# Fitting a helical minibinder to a HicB-like antitoxin

The site on this HicB-like antitoxin domain-containing protein from Actinomycetes posed a mixed chemical problem: charged side chains lay among aromatic rings, prolines and exposed backbone. A binder had to cover the nonpolar patches without stripping water from polar groups that it could not pair.

Target sequence: MGRKAKGDRHTIFTSMPTEAAQIVKAEASKLGCYIGDYIGWVVCDHFNVPAEVPLGEVTDHPEPAPTADGRVKYRAMIPREAADRVIPEAERRGNSLGDYVAKILCDRFGVPFEPRVKKKALRAWQMAGEAREQLPMTG

Starting minibinder, 68 residues: SLAYLRSQMEYQIQYLYGQQFKEVRAERRAAGLPDDAEEIEEEVERRMLRISDPMEEEFDRLERLANQ

Predicted structure:
């Protein structure tokens, strides 16, 4: 792909527990890459999408963005092929894209995390009359 | 350098996220809307995509020029 291939990336803002965010920052620092590129690489790896390890010379990272619930928020830059896997799976689970990406990261790092089921998804399932099972979060 | 510029862009985006978060929460409070984390974050993210897209486009332009 040419230099414009960056337009084949999907930006997802992801919120995660502080422990996972600290691991993300530490791992990105070890690789010398931007945090968003690291997260994109992890998502690629999760879905077995080929991606180059994002080695670089980055030594400093910005402070995380604030959130309404005390989580740490980062901007993820996810290649199109991996994003095409993230989007339908997050929708099937009723999660925001960011919560599902955070789940992928937390599972990789062994950090407890329960993605929220969006209010919109709960209402849609309720209106469809699909109440045979309990809430979708029951296993 | 491109690395410096990319780092400055990443810092600016994080800063702007904080500004949008404060603004959205204040606007909702003034409108009598609940302080709902999910709704606040959805609106902030929507605004931030519109802000960050042109920043990324400008960085991509500078990167192309540097590689000529």
């Amino acid at each position: 792909m040419g230099r414009k291939a960056k337009g084949d990336r999907h930006t997802i803002f992801t919120s995660m527990p502080t422990e996972a965010a600290q691991i993300v920052k530490a791992e990105a620092s070890k690789l010398g890459c931007y945090i968003g590129d690291y997260i994109g690489w992890v998502v690629c790896d999760h879905f077995n999408v080929p991606a180059e390890v994002p080695l670089g010379e980055v030594t400093d990272h910005p402070e995380p963005a604030p959130t309404a619930d005390g989580r740490v928020k980062y901007r993820a830059m996810i290649p199109r092929e991996a994003a095409d896997r993230v989007i339908p799976e997050a929708e099937r689970r009723g999660n925001s894209l960011g919560d599902y990406v955070a789940k992928i990261l937390c599972d990789r790092f062994g950090v407890p995390f329960e993605p929220r089921v969006k209010k919109k998804a709960l209402r849609a399932w309720q209106m469809a009359g699909e109440a045979r099972e309990q809430l979708p979060m029951t296993g | 350098s491109l690395a410096y510029l990319r780092s400055q862009m990443e810092y600016q985006i994080q800063y702007l996220y904080g500004q949008q978060f404060k603004e959205v929460r204040a606007e909702r409070r003034a409108a009598g809307l609940p302080d709902d984390a999910e709704e606040i974050e959805e609106e902030v993210e929507r605004r931030m995509l519109r802000i960050s897209d042109p920043m990324e486009e400008e960085f991509d332009r500078l990167e192309r020029l540097a590689n000529q």

Every structure and binding outcome here was computed, not measured. Each step made replacements in the template, meaning the best design up to that point, and was compared with it.

## Step 1: E56R/R64A

E56R/R64A was predicted to weaken binding greatly and was dropped. In binder helix 2, Glu56 had formed a salt bridge with target Arg75, while Arg64 had no steady partner. The variant could not be placed reliably. Repulsion between the new arginine and Arg75 was a plausible cause, though the replacements were not tested separately.

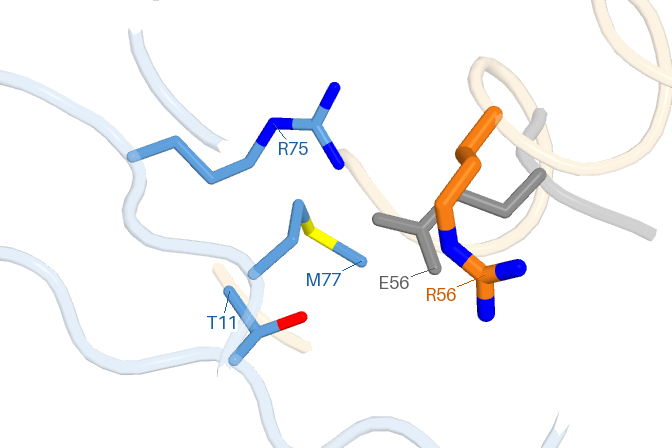
E56R beside target Thr11, Arg75 and Met77, with the old side chain gray, the new one orange and target residues blue. Dashes in these pictures mark polar contacts in a single prediction; some don't hold up in repeat predictions, and the text doesn't count them.

## Step 2: R6P/E10L

R6P/E10L also weakened predicted binding severely, leaving the template unchanged. In binder helix 1, Arg6 had paired with target Asp37 and Glu10 with target Arg75, and both had rested against target Tyr34. No trustworthy pose emerged. Neither new side chain could form a salt bridge, and proline may also have distorted the helix.

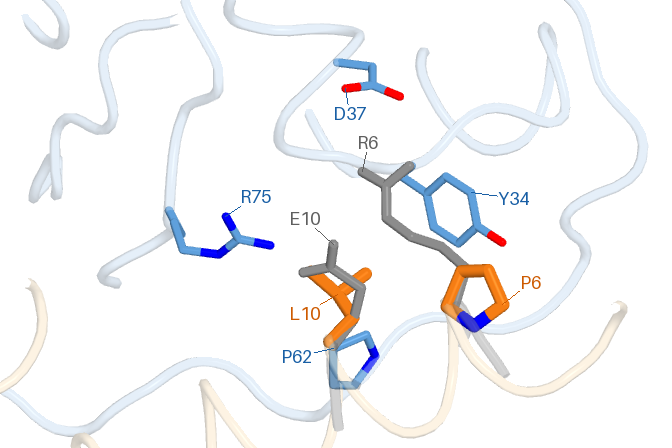
R6P/E10L laid onto the template's pose, with target Tyr34, Asp37, Pro62 and Arg75.

## Step 3: S7M/E10I

With S7M/E10I, binding was predicted to weaken, so the template stayed. Binder Ser7 had only grazed target Tyr34, whereas Met7 lay against the target loop at Asp60, His61 and Pro62. Binder Ile10 still touched Pro62 but lost Tyr34 and the bridge to target Arg75. The pose shifted, and binder Arg6 parted from target Asp37. The added packing apparently did not repay the lost charge pairing.

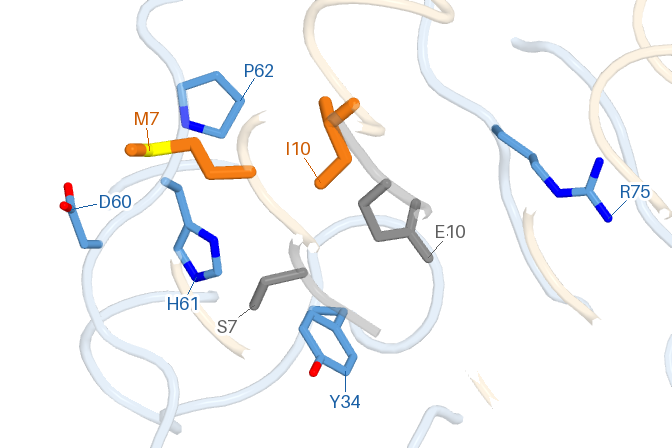
S7M/E10I with target Tyr34, Asp60, His61, Pro62 and Arg75.

## Step 4: D36K/A37W

D36K/A37W was predicted to weaken binding and was set aside. Reversing the charge of Asp36, in the binder's loop, removed its salt bridge to target Lys119. Early in helix 2, binder Ala37 had sat against target Ala68, whereas the much larger tryptophan leaned on target Arg116. The binder shifted and its Arg6 lost target Asp37. Charge, bulk or both could have been responsible.

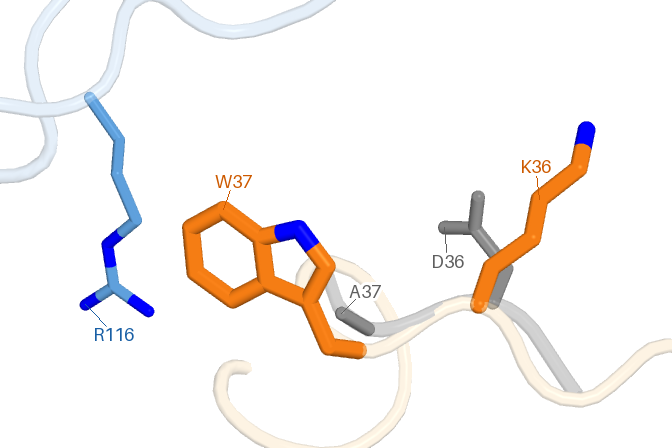
D36K/A37W near target Arg116, with the old binder laid onto the new pose.

## Step 5: G18Y/A37G

Predicted binding weakened with G18Y/A37G, which was not kept. Binder Tyr18 in helix 1 packed against target Pro66, which glycine had scarcely reached, but binder Gly37 gave up most of the contact with target Ala68. Binder Tyr11 also lost its hydrogen bond to target Asp60, and binder Arg6 its salt bridge. Those losses, or glycine's flexibility in helix 2, may have outweighed the new ring.

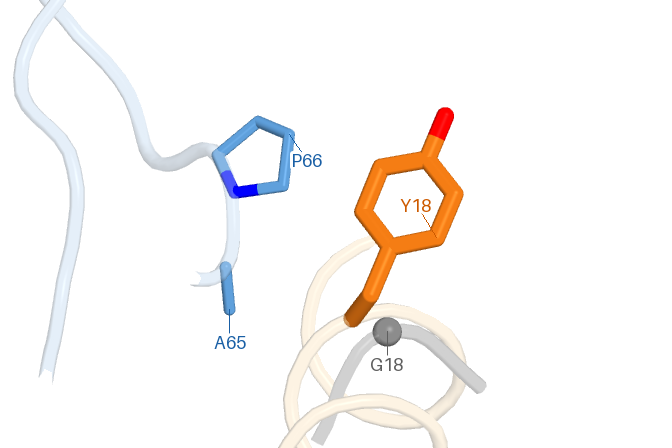
G18Y beside target Ala65 and Pro66.

## Step 6: E38K/E41W

E38K/E41W was predicted to weaken binding sharply and was discarded. In binder helix 2, Glu38 had hydrogen-bonded to the backbone of target Lys119, while Glu41 had bonded to the backbone of target Ala68 and paired with target Lys73. The variant had no dependable pose. Trading acids for a cation and a bulky ring probably suited this lysine-rich region poorly.

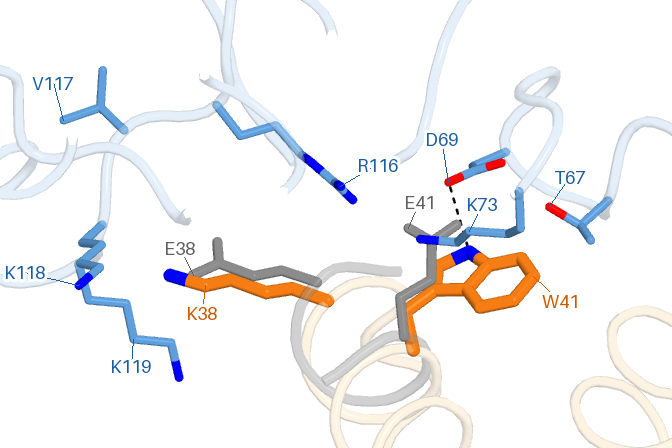
E38K/E41W with target Thr67, Asp69, Lys73 and Arg116 through Lys119.

## Step 7: Y11H/Q14M

Y11H/Q14M was predicted to strengthen binding and became the template. In binder helix 1, His11 kept tyrosine's hydrogen bond to target Asp60 and packed along Asp60, His61 and Pro62, though the bond to the His61 backbone disappeared. Binder Met14 exchanged glutamine's bond to the backbone of target Glu63 for added contact with target Ala65 and Tyr74. Farther away, binder Glu41 gained a salt bridge to target Arg116. A closer fit along the loop may have helped, but neither replacement could be credited alone.

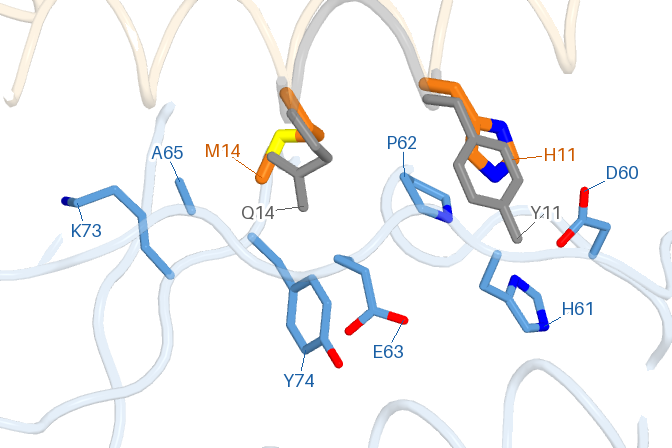
Y11H/Q14M with target Asp60 through Glu63, Ala65, Lys73 and Tyr74.

## Step 8: E42D/R64K

E42D/R64K left predicted binding about the same and was not adopted. In binder helix 2, Asp42 formed a salt bridge with target Lys118, which glutamate had merely brushed, and position 64 still had no steady partner. The new pair brought no evident benefit, perhaps because water competes well for surface charges.

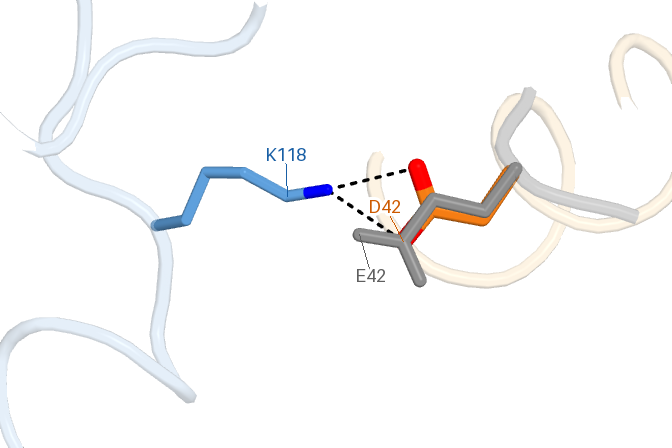
E42D beside target Lys118.

## Step 9: E42Y/E45F

A large predicted weakening followed E42Y/E45F, and the template stood. Binder Glu42 had made little contact, but Glu45, a turn along helix 2, had lain against target Phe13 while pairing with target Lys73. The variant's position was too uncertain to read contacts from. Losing that salt bridge was one likely cost, and crowding by the new rings was another possibility.

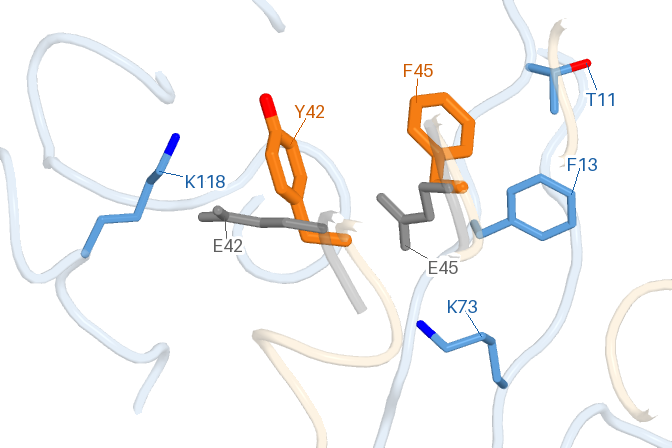
E42Y/E45F laid onto the template's pose, with target Thr11, Phe13, Lys73 and Lys118.

## Step 10: M14Q/E45D

M14Q/E45D was predicted to strengthen binding and was carried forward. The restored binder Gln14 kept methionine's contacts with target Pro62 and Tyr74, gave up Pro64 and Ala65, and hydrogen-bonded to the target backbone at Glu63, Lys73 and Arg75. Binder Asp45 held the Lys73 salt bridge with a shorter side chain. It no longer packed against target Phe13, but binder Leu49 regained that contact. Satisfying backbone groups with an amide was a plausible gain, although its effect could not be separated from that of the shorter acid.

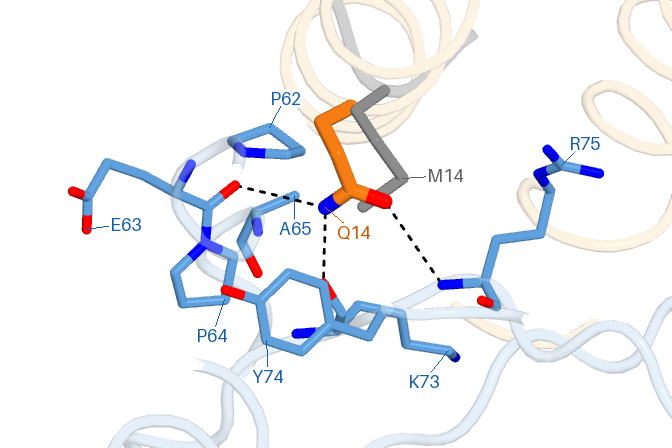
M14Q with target Pro62 through Ala65 and Lys73 through Arg75.

## Step 11: A3W/E41Q

A3W/E41Q made no appreciable difference to predicted binding and was not retained. Binder Ala3, early in helix 1, had hardly reached target Tyr34, whereas tryptophan met target Glu57 and Val58. Binder Gln41 replaced salt bridges to target Lys73 and Arg116 with hydrogen bonds to target Ser15, Arg116 and the Ala68 backbone. A neutral polar group thus seemed acceptable there, unless the tryptophan masked a loss.

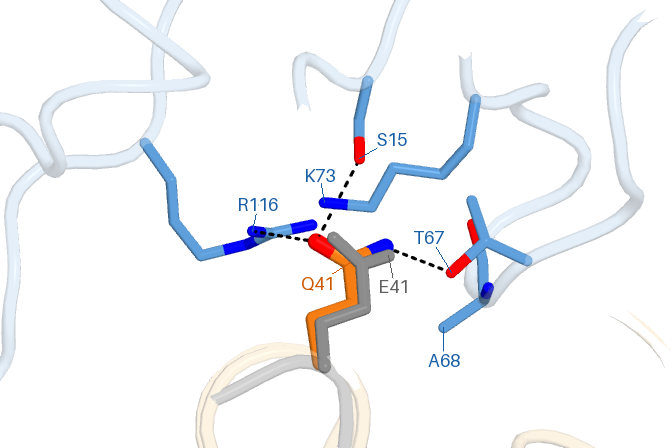
E41Q among target Ser15, Thr67, Ala68, Lys73 and Arg116.

## Step 12: E10L/I13Y

E10L/I13Y was predicted to weaken binding greatly and went no further. Binder Leu10 touched target Pro62 but lost glutamate's contact with target Tyr34 and its bridge to target Arg75. A turn along helix 1, Tyr13 stayed against Arg75 but lost isoleucine's contact with target Phe13. The result fitted a need for an acid at position 10, though the larger ring may have added to the damage.

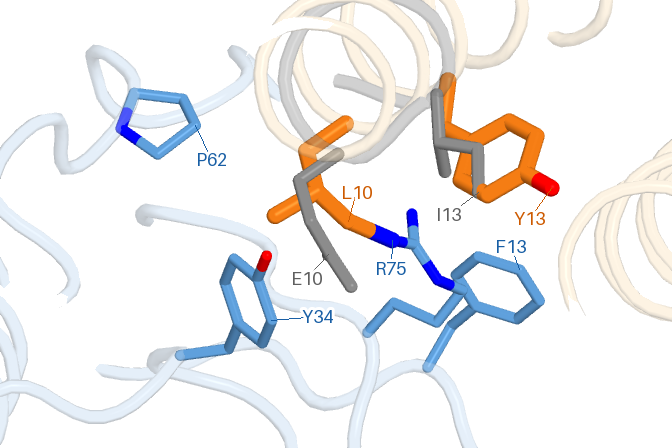
E10L/I13Y with target Phe13, Tyr34, Pro62 and Arg75.

## Step 13: Y17L/E56Q

Binding was predicted to strengthen with Y17L/E56Q, making this the new template. In binder helix 1, Leu17 kept tyrosine's packing against target Phe13, Ala65 and Lys73, without the Thr67 contact or the hydrogen bond to Lys73. Binder Gln56 turned the salt bridge with target Arg75 into a hydrogen bond and added contact with target Met77. Elsewhere, binder Arg6 regained target Asp37 and binder Phe21 regained target Pro66, while binder Glu41 exchanged target Lys73 for Ser15. The smaller leucine may have let the helices settle, but either replacement could have driven the gain.

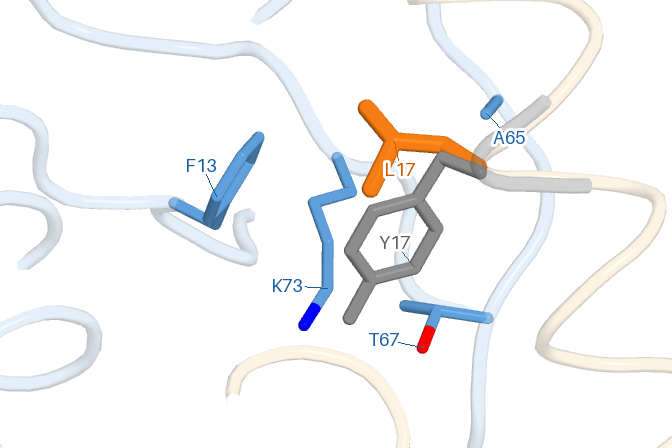
Y17L with target Phe13, Ala65, Thr67 and Lys73.

## Step 14: A3W/E63Y

A3W/E63Y left predicted binding essentially unchanged, so the template remained. This time binder Trp3 only skimmed target Tyr34, as alanine had, and binder position 63, late in helix 2, made no lasting contact before or after. Aromatic bulk at these fringes seemed to offer little.

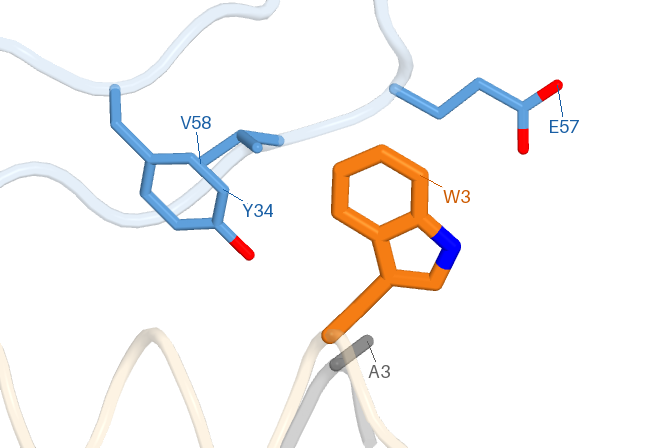
A3W near target Tyr34, Glu57 and Val58.

## Step 15: E10D/E39L

Predicted binding held about level with E10D/E39L, which was not taken up. Binder Asp10 lost the packing against target Tyr34 but preserved the bridge to target Arg75, suggesting that charge mattered more there than length. Leu39 in binder helix 2 gave up a salt bridge to target Lys119, perhaps tolerably because binder Asp36 and Glu38 also served that lysine.

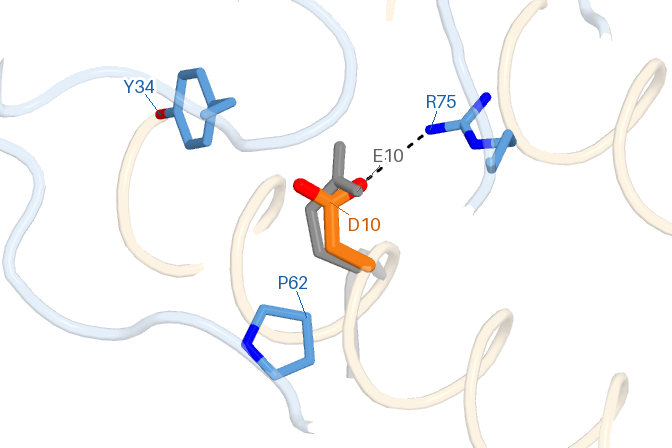
E10D with target Tyr34, Pro62 and Arg75.

## Step 16: S7N/R50P

S7N/R50P was predicted neither to strengthen nor to weaken binding appreciably, and the template was kept. Binder Asn7 hydrogen-bonded to target Asp60 just as serine had, while binder position 50 had no steady target contact either way. Proline usually strains a helix, and the contacts did not explain why helix 2 tolerated it here.

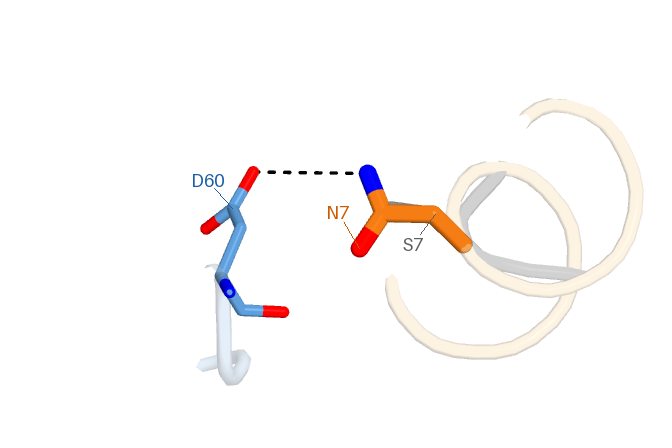
S7N beside target Asp60.

## Step 17: S52F/R64K

S52F/R64K was predicted to weaken binding and was rejected. In binder helix 2, Ser52 had lightly touched target Phe13, but phenylalanine found no stable partner. Binder Lys64 only grazed target Arg3. Because R64K had been part of a neutral pair in step 8, suspicion fell on S52F, though the contacts offered no clear mechanism.

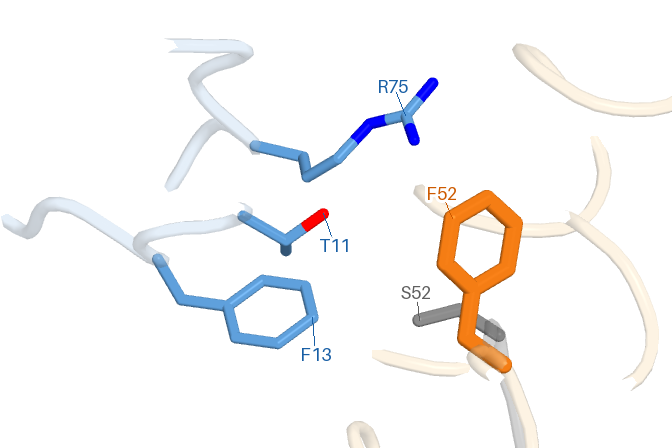
S52F near target Thr11, Phe13 and Arg75.

## Step 18: E10R/E38Q

E10R/E38Q weakened predicted binding drastically and was not carried forward. Binder Glu10 had paired with target Arg75, while binder Glu38 had lain against target Lys118 and engaged both the backbone and the charge of target Lys119. No reliable arrangement was found for the variant. Facing Arg75 with another arginine while removing an acid near Lys119 probably undermined both regions.

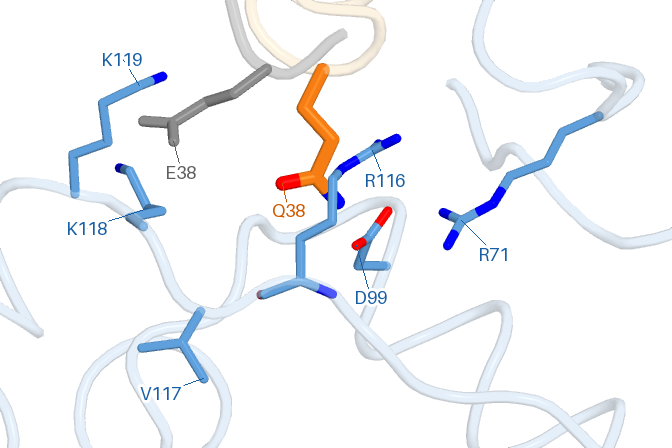
E38Q laid onto the template's pose, with target Arg71, Asp99 and Arg116 through Lys119.

## The final design and what this target wants

The best design overall was the template from step 13, which differed from the start by Y11H/Y17L/E45D/E56Q. It was predicted to bind far more strongly than the start, with a confidently modelled interface.

Final sequence: SLAYLRSQMEHQIQYLLGQQFKEVRAERRAAGLPDDAEEIEEEVDRRMLRISDPMQEEFDRLERLANQ

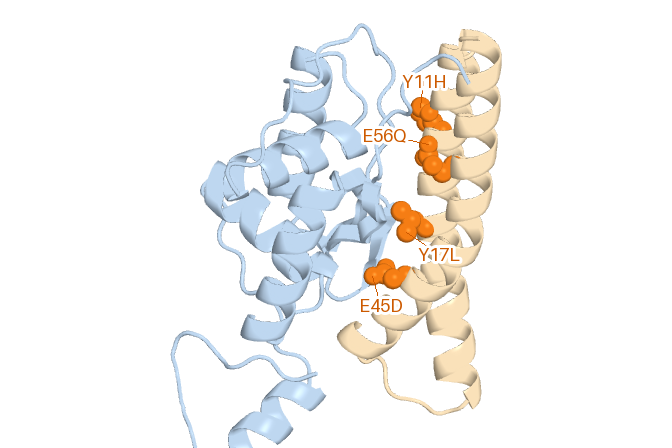
The whole final complex, with the target pale blue, the binder pale orange and side chains that differ from the start as orange spheres.

The predictions favored acids facing the target's basic residues: glutamate or aspartate at binder position 10 for Arg75, aspartate at 45 for Lys73, and acids at 36 and 38 for Lys119. Binder positions 41 and 56 appeared to need polarity more than charge, since glutamine served at both. Binder Arg6 supplied the opposite charge for target Asp37.

Along the target's loop from Asp60 to Glu63, the favored binder residues were hydrogen bonders: serine or asparagine at 7, histidine at 11 and glutamine at 14. Nonpolar packing came from binder Leu17, Met48 and Leu49 around target Phe13, binder Ile13 against target Arg75, and binder Phe21 across target Pro66 to Ala68, although positions 21, 48 and 49 were never varied.

The predictions disfavored variants with a positive charge at binder position 10, 36, 38 or 56, a nonpolar residue at 10, proline at 6, or a new aromatic ring at 13, 18, 37, 41, 42, 45 or 52. Because replacements came in pairs, these were patterns rather than isolated effects, and the best supported was to keep an acid at binder position 10 facing target Arg75.